# Tuning a minibinder against a Triparma Thiaminase-2/PQQC protein

The target is a Thiaminase-2/PQQC domain-containing protein from Triparma, possibly a single domain of it. Its binding site is mostly helical, with a largely uncharged stretch bordered by loops and charged side chains.

Target sequence: MTVCEQLWEAAKETGVLDATENHPFLLQMLSGTLPLPTFKHYVVQDAMYLTEFAACLRRLSKAAPTVDLAGRFEDFAKGAEEAEMGLHRGYFDSWGIKPVVGGGAGGGEGKGEKVDFTPTTMMYTSYMTAVVATRPWHEGVAALLPCFWVYQWVGDIMLHKREEMKSRGEYGSEKNEVYDKWIDMYGGLDFEKEVKEYKQILEDACEGVDGEGVERMKMHMKRGCVFEYMFWEQSLKDEKFQFNVI

Starting 65-residue minibinder: MEEILKLFEKAKDAKSAIKAYKALIKQIEDGNFDQNNPKLPMTDEQLDKLLPYLMKIYEISIKKR

The two are predicted to dock like this:
Amino acid sequence: MTVCEQLWEAAKETGVLDATENHPFLLQMLSGTLPLPTFKHYVVQDAMYLTEFAACLRRLSKAAPTVDLAGRFEDFAKGAEEAEMGLHRGYFDSWGIKPVVGGGAGGGEGKGEKVDFTPTTMMYTSYMTAVVATRPWHEGVAALLPCFWVYQWVGDIMLHKREEMKSRGEYGSEKNEVYDKWIDMYGGLDFEKEVKEYKQILEDACEGVDGEGVERMKMHMKRGCVFEYMFWEQSLKDEKFQFNVI
Amino acid sequence: MEEILKLFEKAKDAKSAIKAYKALIKQIEDGNFDQNNPKLPMTDEQLDKLLPYLMKIYEISIKKR
């Protein structure tokens, strides 16, 4: 078994991948019944998450063992930023809103702020940043894998389910236009190619990594998949800090 | 890193939890967690404590009124 396969099996053992595949957030996107405020909560958190995720990818770029890998990780970081700009800006424009993304207010008055983070977003970004900044490079690569792989996996599933529903006349294309952009992004060939490249880099990074190193990567994969599940769960529950103090 | 983990360990309410989080972010912003600077590597033991502490802060932070 490849290391990627071992990581996926470790996450599967927890039951989190089965729970994710059947997550009510994703099912409601397909059926067009996901409330727009719920999706908006998710998109705002995802925009802030992707900023931190891109920063983590750039940390891996800086620490990369070769100039070629440093370039690849810079490209991954640009890809995450482009997803934020393209997908999220399209949503914000169509909703007629101008959300304040963390740290942006006023310029000169205060430092950047994380005031809009939920506890889930704070926990996930704190974990992956700590691992990327303080652990061996291969562990940092594993810690960022769930965001790539789970989203591609879910995107592919939803794209196939959408086609099945369309073939039966059961898909409301007008009602689902907002969610179709999301599905097209993550189920698309460009993202699939990017995820395959990331997985190959992870396999190559494991050359010379011992069994304890692989067990640490499994731990990061499992935890990351749980965080991904929670990331959708938080929006269904309208999660927020019980205090306005972040 | 050990000092930051102690802040997580001592966190008993939302105020102390946010303090621990801000300390972590400040270390990252100052570049003290740069992988090319080994002064602050996180040990296996510190990694084992990280998630339990983050979960503690999460649980404190989401309690319903």

All structures and binding changes here are computed, and none has been confirmed by measurement. Residues belong to the binder unless marked as the target's.

## Round 1

Problem: Can I order M55F/Y58I/I62T without worrying about losing binding?

Solution: No, binding is predicted to drop. In the starting design's third helix, M55 touches target M123, Y58 lies against target P119, T120, M123 and M230, and I62 meets target P119 and E239. The variant cannot be placed reliably. Losing the broad tyrosine ring may matter, but that mutation is not isolated. The starting design stays.

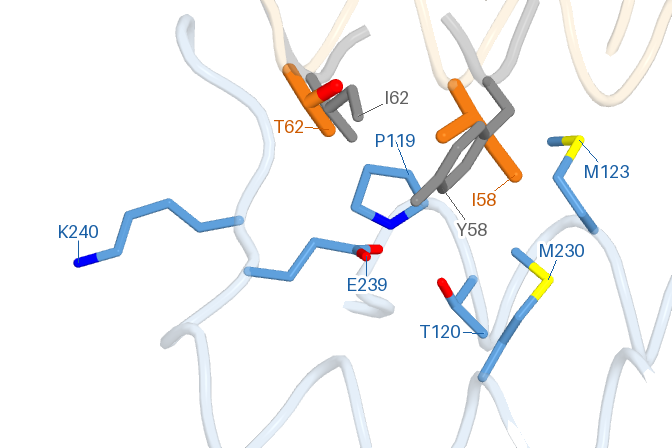
Y58I/I62T near target P119, M123 and M230, with old side chains gray, new ones orange and target residues blue. Only one of the repeated predictions is pictured each time, with dashes for its possible hydrogen bonds; the description keeps to bonds found in a majority of the models.

## Round 2

Problem: What's the binding verdict on M42L?

Solution: Unfavorable: weaker predicted binding, so M42 stays. This loop residue rests on target A130, T134 and R135, while its backbone hydrogen-bonds to the latter two. Leucine yields no dependable pose. Its branched side chain may fit less well than flexible methionine.

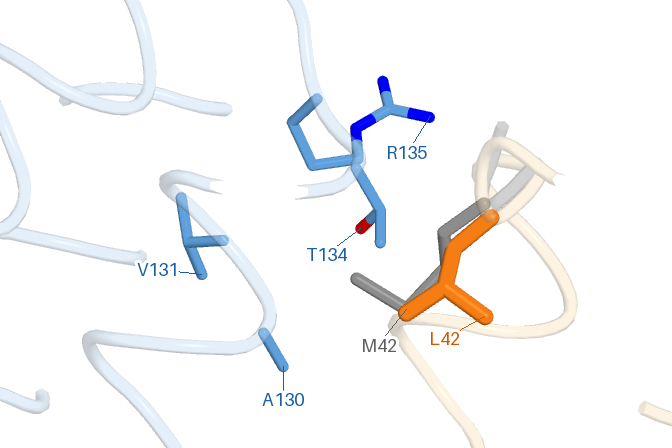
M42L beside target A130, T134 and R135.

## Round 3

Problem: Characterise the binding outcome of A14G.

Solution: Predicted binding is essentially unchanged, and A14 stays. In helix 2, alanine has no lasting target contact and glycine only grazes target F241, suggesting that the methyl group contributes little here.

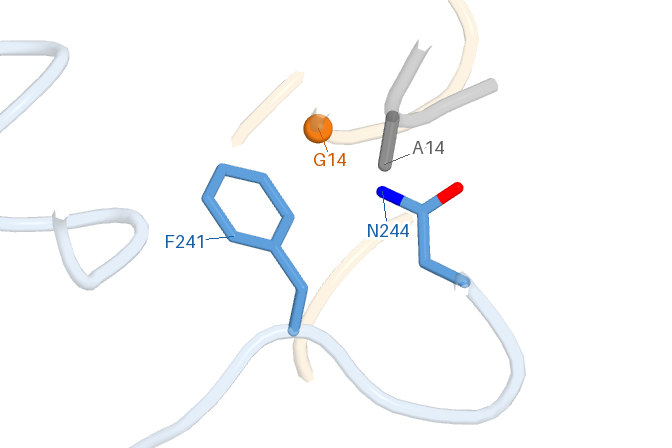
A14G near target F241 and N244, with the old binder overlaid on the new pose.

## Round 4

Problem: Would I28R/L50R/S61M hurt the binder's grip on the target?

Solution: Yes, predicted binding weakens greatly, and the set is dropped. Beforehand, I28 in helix 2 meets target R59 and T129. In helix 3, L50 meets target Y127, and S61 meets target P119 and F241. The variant's placement is uncertain. Arginine may be unwelcome at these packing positions, especially near positive target R59.

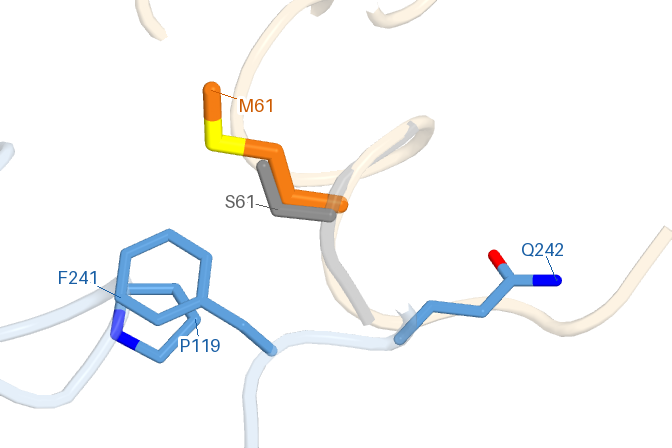
S61M beside target P119, F241 and Q242.

## Round 5

Problem: I need a binder at least as good as the best design so far. Does I57S clear that bar?

Solution: Yes, it is predicted to surpass it by far, and is carried forward. I57 in helix 3 only brushes target M122, and serine makes no stable contact. Elsewhere, Y21, I25 and I28 gain packing against target M123, T129 and A130 respectively, while M1 and L54 lose some. A smaller side chain may let the helices settle differently, though local contacts do not explain the gain.

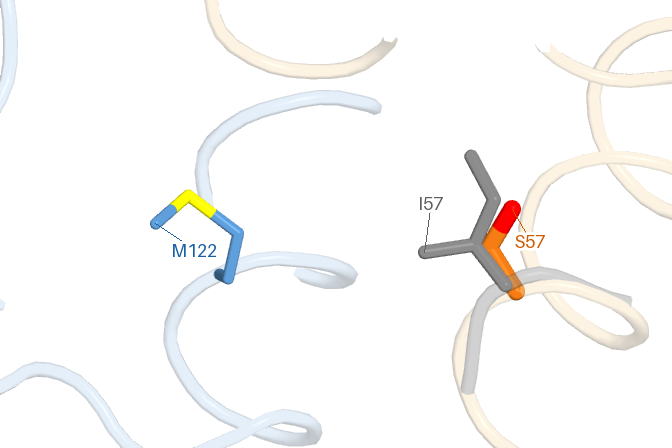
I57S near target M122.

## Round 6

Problem: Rate L47E/L54K/M55L: helps, hurts, or neutral?

Solution: It hurts predicted binding badly and is discarded. In helix 3, L47 sits against target R135, R216, M219 and H220, L54 against target M123 and Y127, and M55 against target M123. No reliable pose emerges afterward. Burying new charges is a plausible cost, though no single mutation can be blamed.

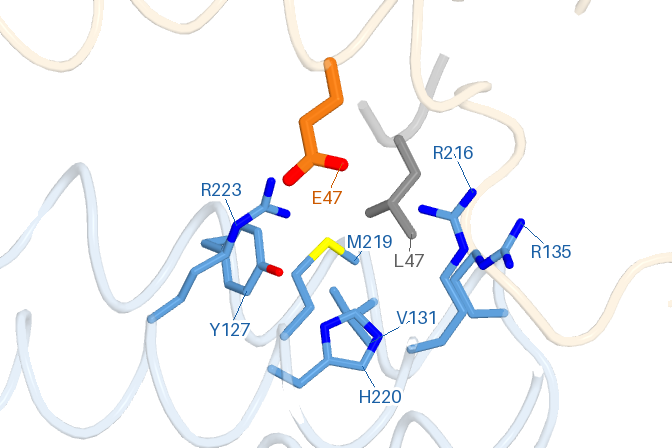
L47E near target R135, R216 and H220, with the variant overlaid on the earlier pose.

## Round 7

Problem: Can I order L51F/R65Q without risking binding?

Solution: Yes, binding is predicted to improve, and both are kept. F51 in helix 3 preserves leucine's contacts with target Y127 and R223 and adds target F227. At the chain's end, R65 skims target Q242, whereas Q65 has no steady partner. Aromatic packing is the likelier explanation, but neither mutation is tested alone.

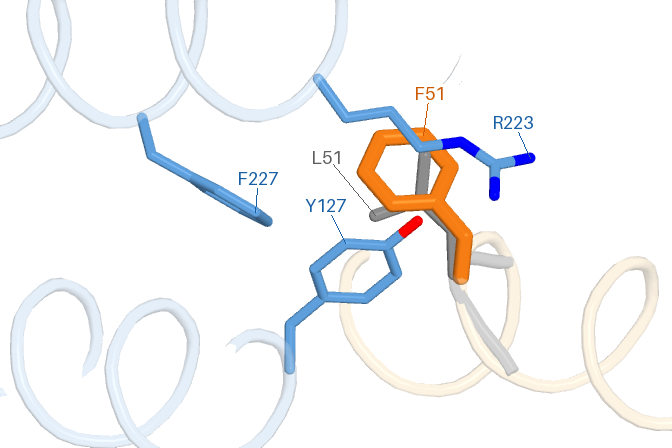
L51F among target Y127, R223 and F227.

## Round 8

Problem: What's the binding verdict on Y21K/Q35R?

Solution: Unfavorable: computed binding is weaker, so the pair is dropped. Y21 in helix 2 lies on target M122, M123 and S126. Lysine keeps the first, forms a salt bridge with target E52 and hydrogen-bonds to target T125. Loop residue Q35 touches target A63, and arginine also reaches target V132, A133, P136 and W137. I18 and I25 lose packing, but the contacts do not clearly explain the decline.

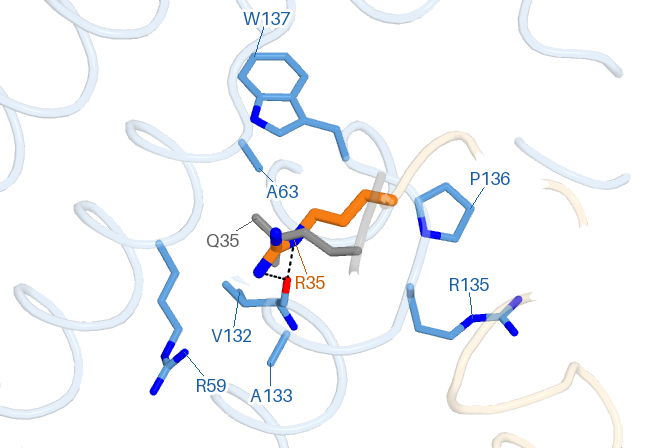
Q35R near target A63, V132, P136 and W137.

## Round 9

Problem: Characterise the binding outcome of E29K.

Solution: Modelled binding is about the same, so E29 stays. Either side chain at this helix 2 position scarcely reaches target R59, which may be why reversing the charge matters little.

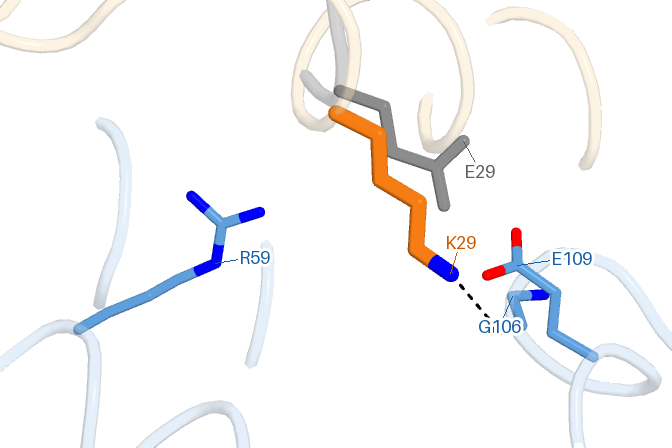
E29K near target R59, G106 and E109.

## Round 10

Problem: Would I25L/M42W/I60H hurt the binder's grip?

Solution: Yes, the predicted grip is far weaker, and the set is rejected. I25 in helix 2 rests on target S126 and T129, while leucine only grazes the former. W42 loses methionine's packing against target A130 and R135. Position 60 hardly meets target Q242 either way. The lost packing may explain the drop.

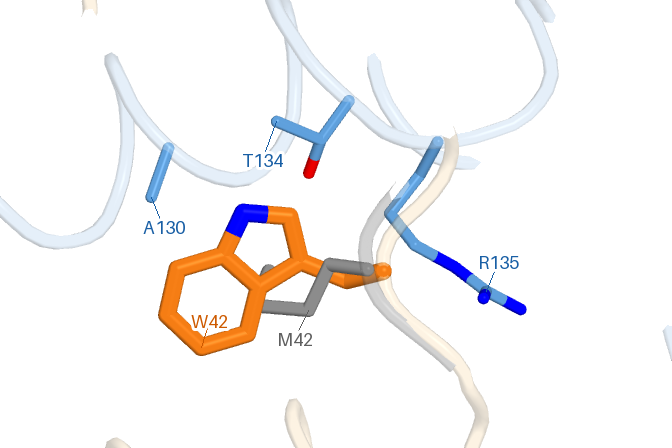
M42W beside target A130, T134 and R135.

## Round 11

Problem: Is Y21K/M55Q/S61A at least as good as the best design so far?

Solution: Yes, it is predicted to be better, and all three are kept. K21 again bonds with target E52 and T125. Q55 loosens the contact with target M123, and A61 still meets target P119 and F241 but loses a backbone hydrogen bond to target Q242. Y21K also appears in round 8's weaker variant, so the accompanying mutations seem to matter.

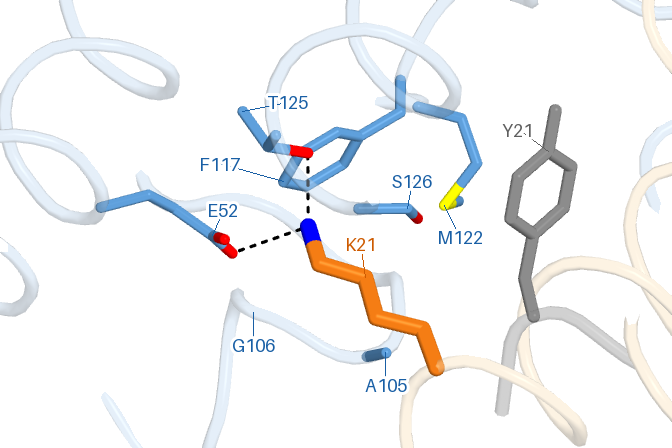
Y21K near target E52, M122 and T125.

## Round 12

Problem: Rate D13G/M42F/L47V: helps, hurts, or neutral?

Solution: It hurts severely in the prediction and is dropped. Loop residue D13 only brushes target F241, but M42 and L47 both press against target R135 and nearby residues. The variant has no trustworthy pose. A rigid ring and a shorter valine may fit this patch poorly.

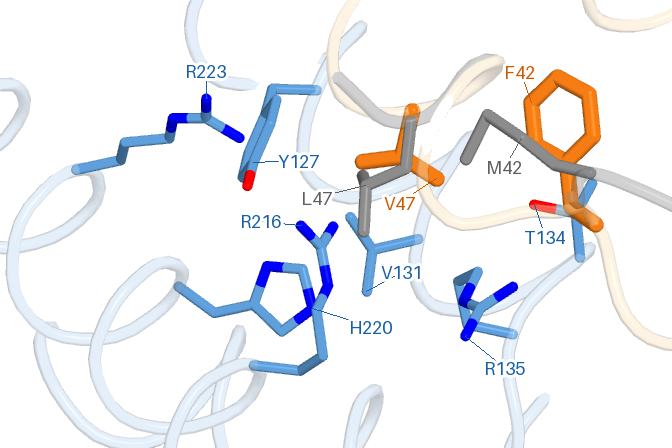
M42F/L47V near target T134, R135, R216 and H220.

## Round 13

Problem: Can I order K56R without worrying about binding?

Solution: No, a large loss is predicted, so K56 stays. Neither side chain at this helix 3 position holds a target contact. Elsewhere, I18 leaves target G104 and Q35 loses packing on target A133 and T134, while A61 regains the bond to target Q242. The contacts leave so large a loss unexplained.

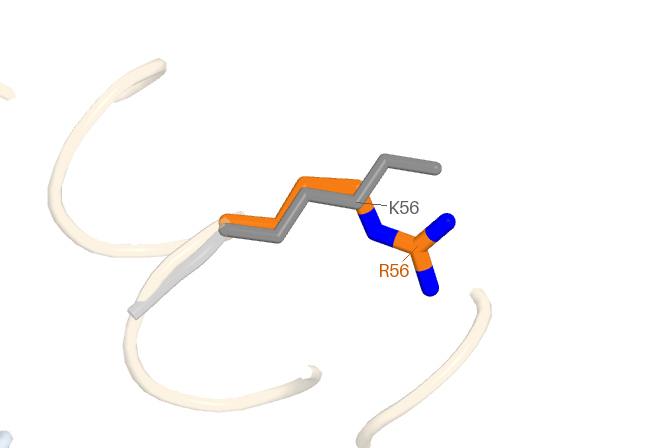
K56R, with no target residue close enough to draw.

## Round 14

Problem: What's the binding verdict on I25V/I28M/Y58A?

Solution: Unfavorable: much weaker predicted binding, and none is kept. V25 gains only a faint touch on target T129, and M28 trades target R59 for that same threonine. A58 retains target P119 and T120 but loses target M123 and M230. As in round 1, removing the ring is a suspected cause without being isolated.

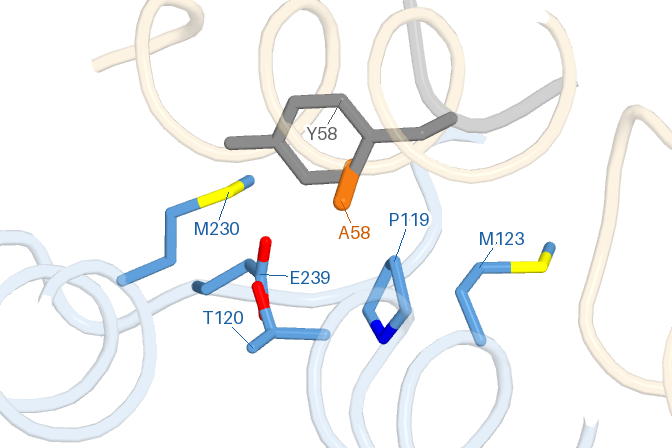
Y58A near target P119, T120, M123 and M230.

## Round 15

Problem: Characterise the binding outcome of I18T/I28V/P41A.

Solution: Predicted binding improves, and all three are carried forward. I18 packs against target G104, A105 and I246, whereas threonine just skims target G103 and F117. V28 eases off target R59 and A133, and loop residue A41 off target T134. The binder shifts, bringing F8 onto target A130 and giving A14 a backbone hydrogen bond to target D116, while some other contacts disappear. Smaller side chains may together permit better seating.

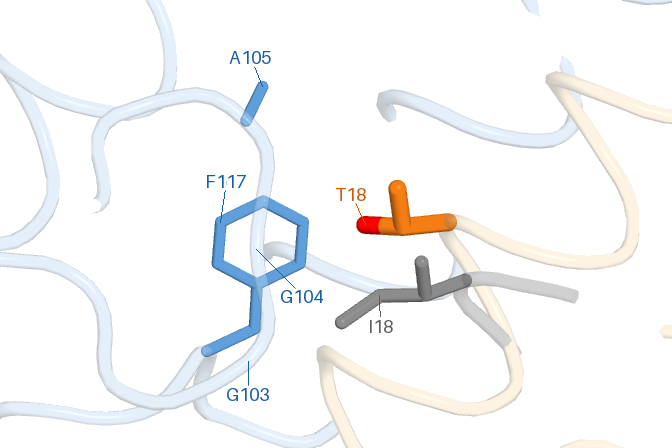
I18T near target G103, G104 and F117, with the old binder overlaid on the new pose.

## Round 16

Problem: Would F8Y hurt the binder's grip?

Solution: Yes, binding is expected to weaken sharply, so F8 stays. In helix 1, phenylalanine contacts target S126 and A130, while tyrosine keeps only the former. The binder moves, and A14 loses target D116 and F117. The added hydroxyl may be hard to accommodate beside nonpolar target A130.

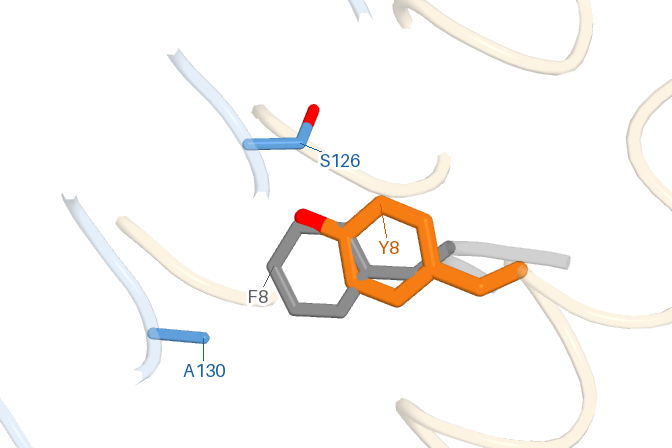
F8Y beside target S126 and A130.

## The best design

The round 15 design is best overall, with a confidently modelled interface and far better predicted binding than the start. It carries I18T/Y21K/I28V/P41A/L51F/M55Q/I57S/S61A/R65Q.

Final sequence: MEEILKLFEKAKDAKSATKAKKALIKQVEDGNFDQNNPKLAMTDEQLDKLFPYLQKSYEIAIKKQ

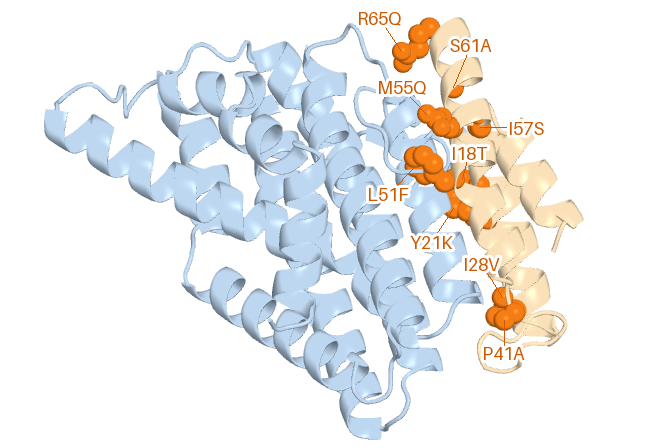
The final complex, with the target pale blue, the binder pale orange and side chains that differ from the start as orange spheres.

## What this target wants

The predictions favor a hydrophobic face on helix 3: leucines at 47, 50 and 54, an aromatic F51 reaching target Y127 and F227, and Y58 spanning target P119, M123 and M230. They also favor phenylalanine at 8 and flexible methionine at 42, whose backbone bonds to target T134 and R135.

Charge pairs accompany this packing in the best model: K21 with target E52, and D44 with target R135 and R216. Small, polar serine is preferred to isoleucine at 57, and smaller residues at 18, 28 and 41 are favored as a group.

The predictions argue against replacing M42 with leucine or an aromatic residue, and against combinations that put charges in place of those helix 3 leucines or remove the Y58 ring. They also disfavor F8Y and K56R, conservative as both look.